# Edits to a nanobody directed at chagasin domain-containing protein

The target was a bacterial proteinase inhibitor I42 chagasin domain-containing protein: MAEINPIVVMGVAGKVVDLPVAQGPATGYSWVLDLPPGVVRVEDAPAKQSDSEKLLGASASGAMRVVAPKGNYRLTARLVRPWEPDNPATTMLIDLVIG

The starting nanobody, numbered sequentially rather than by an antibody scheme, was: QVQLVESGGGLVQPGGSLRLSCAASGSIGSDKLYGWYRQAPGKQRELVAHILYNGNARYADSVKGRFTISRDNAKNTVYLQMNSLKPEDTAVYYCNERKITRLGNSSVATNEDQSWGQGTQVTVSS

Backbone model:
Amino acid sequence: MAEINPIVVMGVAGKVVDLPVAQGPATGYSWVLDLPPGVVRVEDAPAKQSDSEKLLGASASGAMRVVAPKGNYRLTARLVRPWEPDNPATTMLIDLVIG
Amino acid sequence: QVQLVESGGGLVQPGGSLRLSCAASGSIGSDKLYGWYRQAPGKQRELVAHILYNGNARYADSVKGRFTISRDNAKNTVYLQMNSLKPEDTAVYYCNERKITRLGNSSVATNEDQSWGQGTQVTVSS
Repeated sequence: MAEINPIVVMGVAGKVVDLPVAQGPATGYSWVLDLPPGVVRVEDAPAKQSDSEKLLGASASGAMRVVAPKGNYRLTARLVRPWEPDNPATTMLIDLVIG
Repeated sequence: QVQLVESGGGLVQPGGSLRLSCAASGSIGSDKLYGWYRQAPGKQRELVAHILYNGNARYADSVKGRFTISRDNAKNTVYLQMNSLKPEDTAVYYCNERKITRLGNSSVATNEDQSWGQGTQVTVSS
């Protein structure tokens, strides 16, 4: 039985927060963010050209990014075919905690 | 490998209270996110509450106002105080620990670096 635990992302009010969601290679699928009120999407992180960057746990290259006021939010990222947005291949739940 | 041991479950009447404890084998540090989850028979495991090192807590809507998560760093223990219990709260309650890592300008706790306790049964029945 699959268990669904939301990924928890922590950030600071007014500062850009990188999400663990980035568009992958062209596969016919795209990630779509469903954002609650108050959470504003900003420009994605630049794609890296360097082969030597140290990150704990995850790369920030191409990451989708948001800004929000202090608060707790639930974001949904859905991996969809653009012509079938109501039929996601997968759904990622993100608990965004902004302090 | 971190070990988490839950205790404090039991049988209680509706309206009653229980306090769950989760003893962690290591220090409760700022690089860890602690939470309580529950799973009723035939249901998916769901988040009940989680707490950051600064005391900031989040609760599921179904328990908000009735449950309180807390931490005692000196005892390496995380607690869940459950008040005004309802039959719908009947479940196995699990303690969870996730490592917090950096993602660019943010911090994230994913499912990859997490540990679960064995669970403690809470039964709310007349």

All structures were computed, and every binding outcome is a prediction drawn from them, not a measurement.

1. L103Y/S107Y altered CDR3, where L103 lay against target D18, L19, P20 and S59, and S107 touched target M10 and paired with its backbone. The edits were predicted to make a better binder, which became the parent sequence. Y103 traded S59 for target A60, while Y107 kept the contacts of the serine. Aromatic rings may cover these partly nonpolar patches more fully, although neither edit was tested alone.

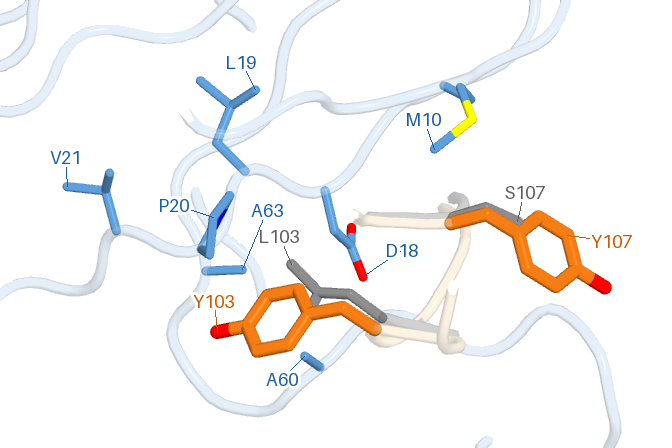
L103Y/S107Y near target M10, D18, L19, P20 and A60, with old side chains gray, new ones orange and target residues blue. Only one of the repeated predictions is pictured each time, with dashes for its possible hydrogen bonds; only those that persist from model to model count as bonds in the text.

2. In R98S/I100T, CDR3 gave up an arginine hydrogen-bonded to the backbone of target P6 and an isoleucine resting on target M10. Predicted binding was impaired. S98 only grazed V8, T100 only grazed M10, and salt bridges to target E3 and D95 disappeared elsewhere. The shorter side chains probably lacked the necessary reach.

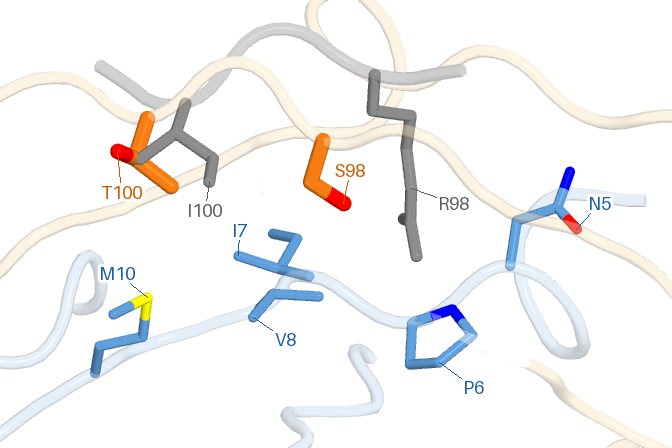
R98S/I100T near target P6, V8 and M10.

3. H50R/N105T/N111E replaced a CDR2 histidine against target V8 and CDR3 asparagines hydrogen-bonded to target D18 and N5, respectively. In a word, the prediction was better, and this candidate became the parent sequence. R50 formed a salt bridge with target D95, T105 added hydrogen bonds to D18 and the backbone of target V16, and E111 kept a bond to N5. The new charge pair and the threonine's bonds were both plausible contributors.

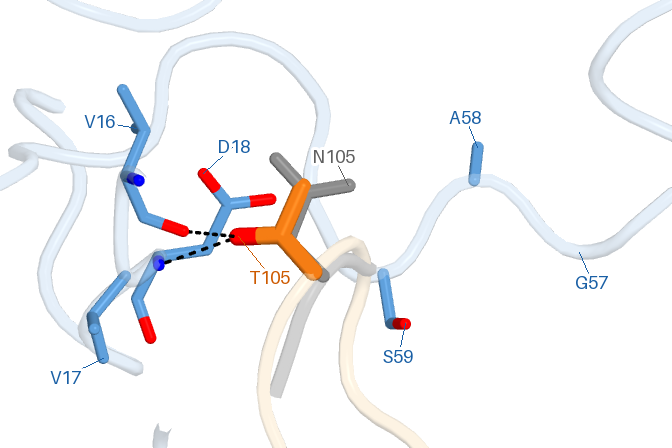
N105T near target V16, V17 and D18.

4. R50V/L52Y/R58P/S106E changed three CDR2 residues and one in CDR3. Both arginines had formed salt bridges with target D95, L52 had covered target M10 and V97, and S106 had bonded to the backbone of target D18. The modelled binder was far poorer than the parent sequence and had no reliable placement on the target. Removing both positive partners of D95 was a likely cause.

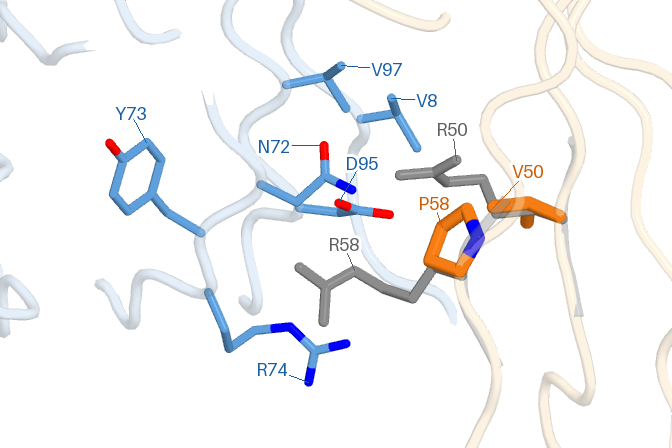
R58P and R50V, overlaid on the earlier pose, near target V8, R74 and D95.

5. I100G/Y103I/G104A/S106P reworked CDR3, where I100 met target M10, Y103 covered the target's D18–P20 stretch, G104 brushed D18 and S106 bonded to its backbone. Computed binding was severely impaired, with no dependable complex. Glycine offers no side chain to M10 and proline restricts the backbone, so both packing and loop shape may have suffered.

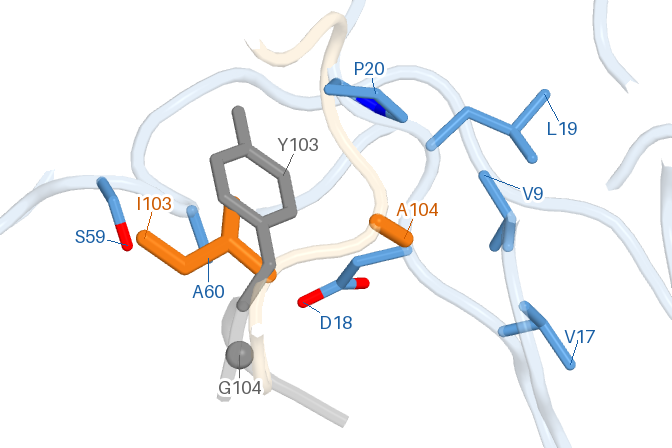
Y103I and G104A, overlaid on the earlier pose, near target D18, P20 and S59.

6. R50Q/R58K/S106R replaced the arginines paired with target D95 and the serine bonded to target D18. The prediction was much worse, and the binder's position was uncertain. Lysine preserved the charge at 58, but that did not suffice in this combination. Glutamine could not form a salt bridge, and arginine may have been too large at 106.

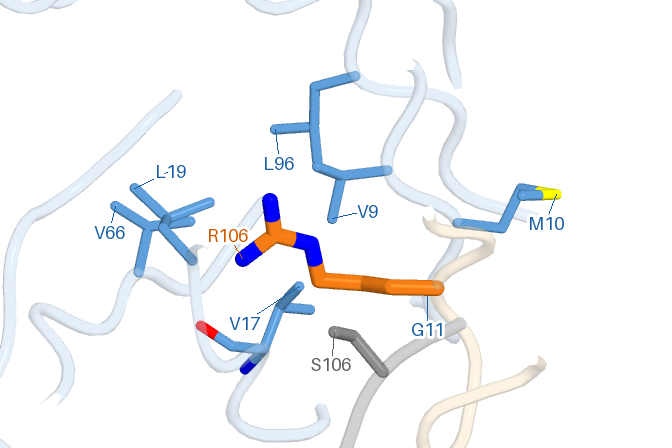
S106R, overlaid on the earlier pose, near target V9, V17 and L19.

7. R50N/I100F/G104Y changed residues that had paired with target D95, rested on target M10 and skimmed target D18, respectively. The edits were expected to leave a poorer binder. F100 reached V8 as well as M10, and Y104 met target D18, A45, K48 and A63, but N50 merely brushed V8. The added aromatic contact apparently did not offset the lost salt bridge and neighboring contacts, including that of binder L52 with M10.

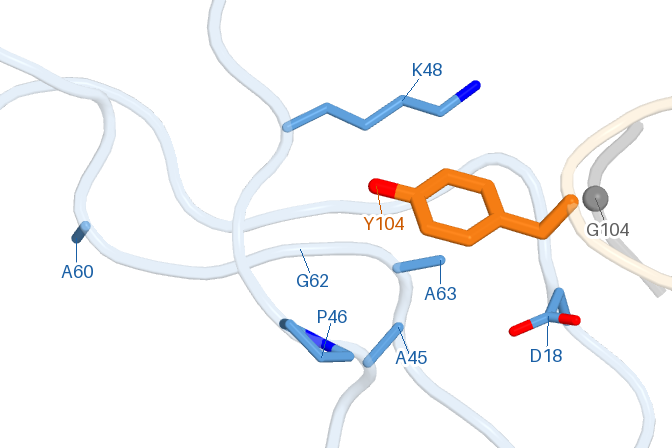
G104Y near target D18, A45, K48 and A63.

8. R50N/S106P replaced the same partner of target D95, along with the serine bonded to target D18. Modelled binding was greatly impaired, and no trustworthy arrangement emerged. Because candidate 7 had kept a defined interface with N50, suspicion fell on P106, which lacks both a hydroxyl and a backbone NH to donate a hydrogen bond.

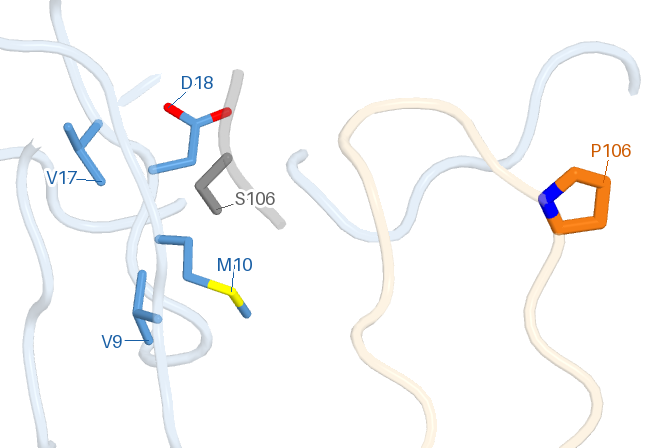
S106P, overlaid on the earlier pose, near target V17 and D18.

9. L52M/S106N exchanged the leucine over target M10 and V97 and the serine at the backbone of target D18. The predicted effect was essentially neutral, and the parent sequence was retained. M52 covered the same residues, and N106 kept the hydrogen bond while adding contact with target V17 and D18, though binder T105 lost several bonds. Similar chemistry seemed acceptable at both sites.

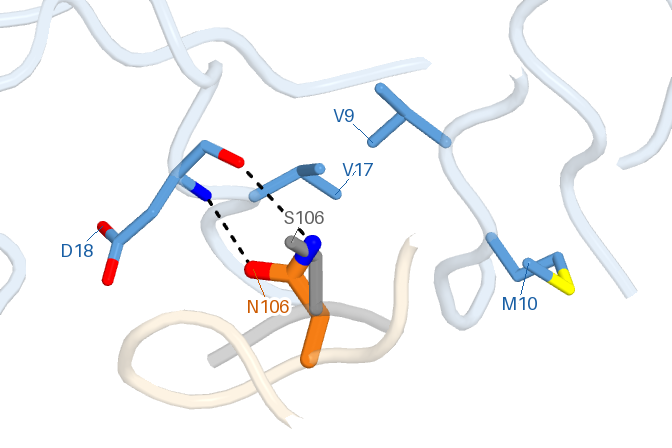
S106N near target V17 and D18.

10. R58D/R102T/G104D/Y107V involved R58, paired with target D95; R102, without a lasting contact; G104, close to target D18; and Y107, against target M10. A far poorer binder was predicted, without a credible binding geometry. The new aspartates could each have been repelled by a target aspartate, and the ring at 107 was also gone.

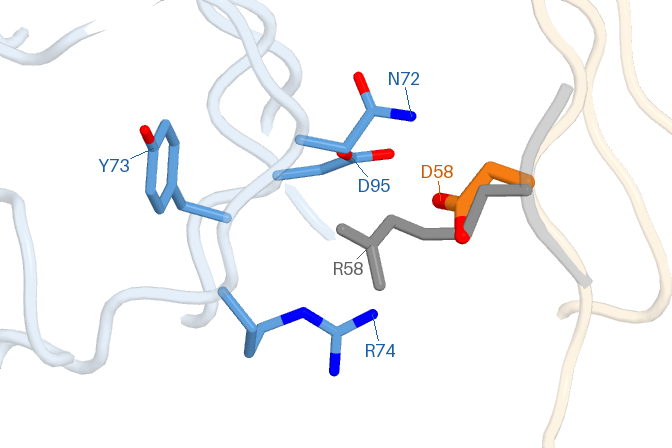
R58D, overlaid on the earlier pose, near target R74 and D95.

11. L52I/Y103K/G104M/Y107V replaced the binder's L52 and Y107, both against target M10, and its Y103 and G104, beside target D18. Predicted binding fell sharply, and the complex was left undefined. Any attraction between lysine and D18 failed to rescue a candidate that had lost both rings and gained bulk at the glycine.

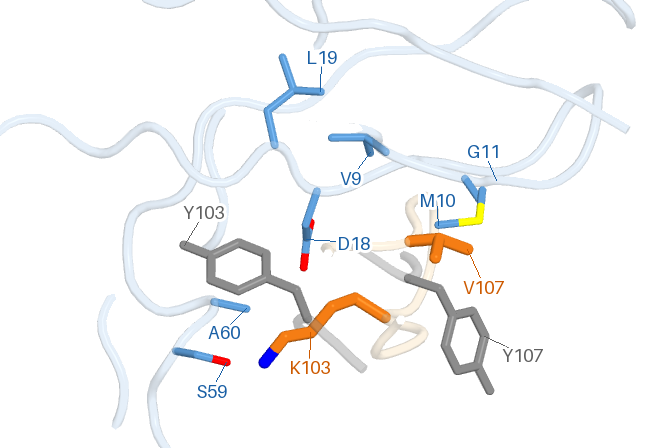
Y103K and Y107V, overlaid on the earlier pose, near target M10, D18 and L19.

12. R58E/S106Y changed the arginine lying between target R74 and D95 and the serine bonded to target D18. The computed verdict was much worse, with no settled orientation. Glutamate might have suited R74, but would have put like charge beside D95. Tyrosine may also have crowded position 106.

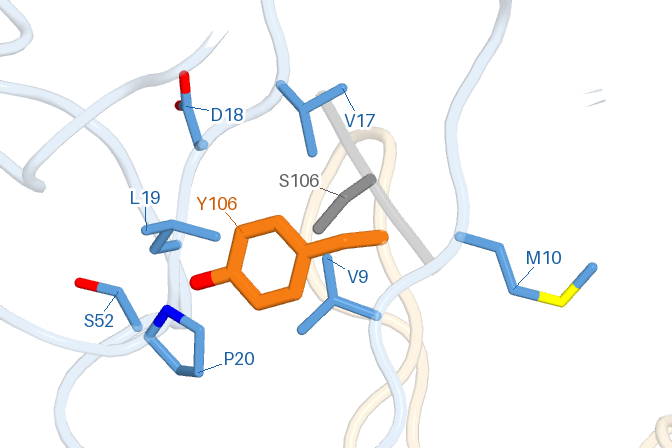
S106Y near target V9, V17 and D18.

13. L33Q/Y107V altered a CDR1 leucine against target V8 and the tyrosine against target M10. The binder was predicted to be much poorer and could not be placed with confidence. Both edits plausibly weakened nonpolar packing along the same target strand, one through polarity and the other through reduced size.

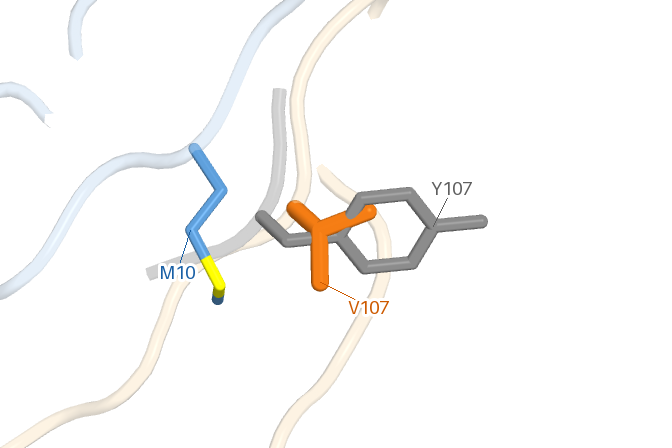
Y107V beside target M10.

14. L33Y/R50L/L52E/Y103H replaced residues contacting, in order, target V8, D95, M10 with V97, and the D18–P20 stretch. Expected binding was heavily impaired, with no convincing complex. A lost salt bridge and a carboxylate facing nonpolar residues were likely liabilities, but could not be separated from the other changes.

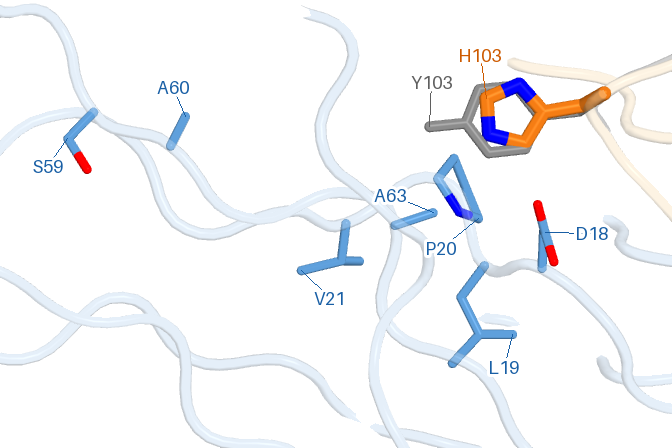
Y103H near target D18, L19, P20 and A60.

15. Y103W/A109V enlarged the ring over target D18–P20 and the alanine whose backbone paired with target V8. The prediction was far worse, and the binding mode was unresolved. Either the indole or the branched valine may have been too bulky for its site.

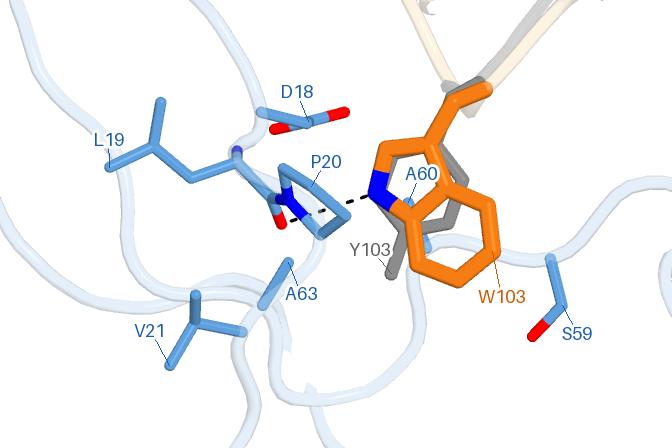
Y103W near target D18, L19, P20 and A60.

16. N54S/Y59N/Y107F/E112A changed Y107, against target M10, and three binder residues with no persistent target contact. The edits were predicted to give a better binder, the new parent sequence. F107 kept both the packing and the backbone bond, suggesting that the hydroxyl was dispensable. In the framework, binder E46 gained contact with target A2 and binder L47 paired with the backbone of target E3. The edited residues' own contacts did not explain the gain.

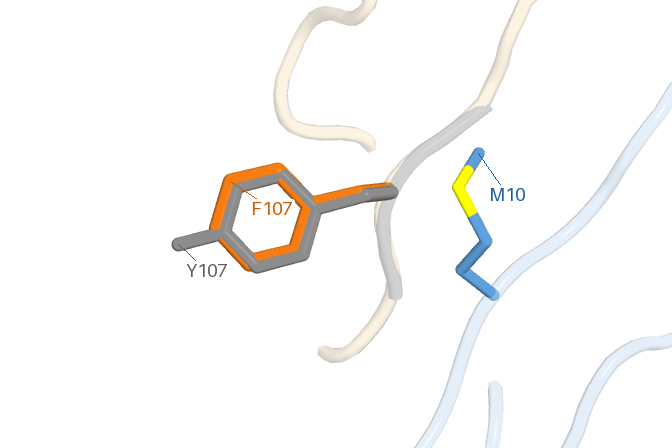
Y107F beside target M10.

17. R98P/G104P/F107I replaced the arginine bonded to target N5 and P6, the glycine skimming target D18, and the ring on target M10. Modelled binding was strongly impaired, and the binder shifted. I107 still engaged M10, but neither proline held a contact, and framework contacts with target A2, E3 and I4 were lost. The prolines may have distorted CDR3 besides removing the arginine's hydrogen bonds.

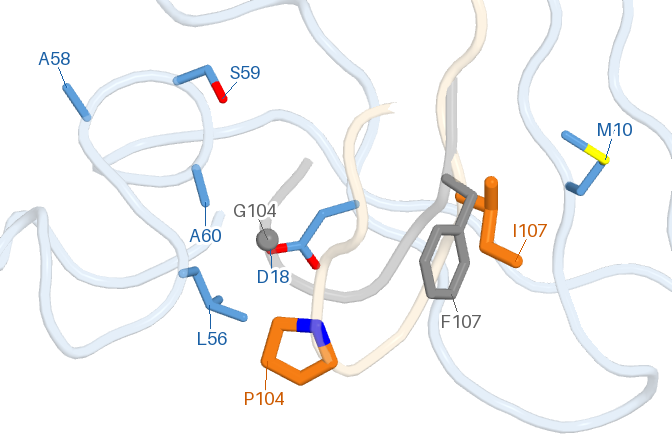
F107I and G104P near target M10, D18 and S59.

18. R58N/Y103L replaced the arginine now bridging target E3 and D95 and restored the original leucine in place of the tyrosine over target D18–P20 and A60. The computed outcome was much worse. N58 only grazed target N72, L103 missed A60, and framework contacts with target A2 and E3 vanished. Since the starting design had bound in the model with L103, the lost salt bridges seemed the likelier main cause.

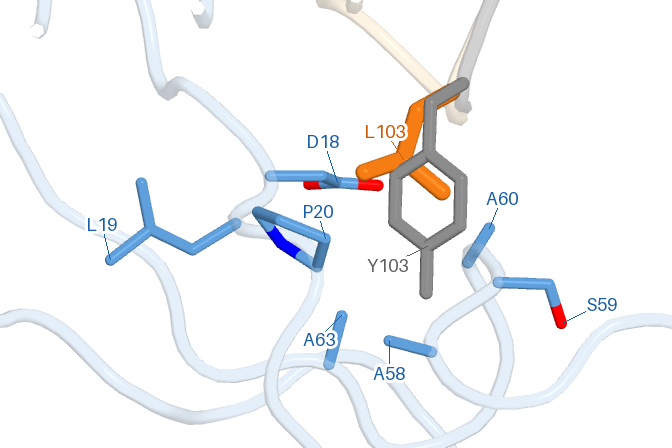
Y103L near target D18, L19, P20 and A60.

The best design was candidate 16, which carried forward the edits of candidates 1 and 3 and was predicted to bind far better than the start: QVQLVESGGGLVQPGGSLRLSCAASGSIGSDKLYGWYRQAPGKQRELVARILYSGNARNADSVKGRFTISRDNAKNTVYLQMNSLKPEDTAVYYCNERKITRYGTSFVATEADQSWGQGTQVTVSS

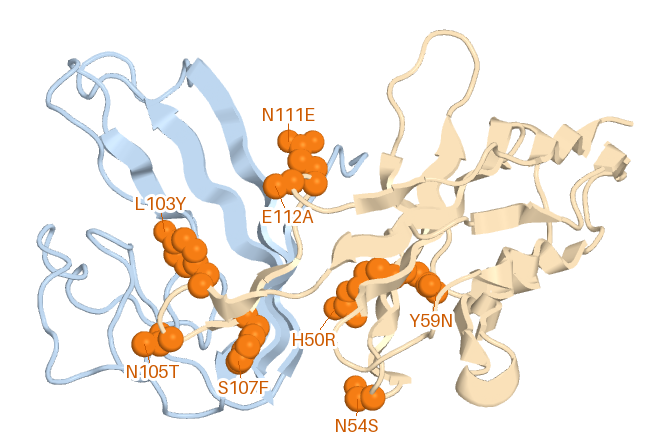
The final complex, with the target pale blue, the binder pale orange and side chains differing from the start as orange spheres.

The predictions favored a binder that paired its backbone with target V8 and M10 through positions 109 and 107 and surrounded those residues with nonpolar side chains: L33, leucine or methionine at 52, I100 and an aromatic ring at 107. They favored arginines at 50 and 58 for target D95, with R58 also reaching E3, and R98 for target N5 and P6. Around target D18, the preferred set was Y103, G104, T105 and a small hydrogen-bond donor at 106.

Candidates fared poorly in the models when they removed those arginines, put acids near the target's aspartates, introduced proline into CDR3, or placed bulky or charged residues at 106 or valine at 107. Because edits always came in groups, these preferences remain inferences from combinations.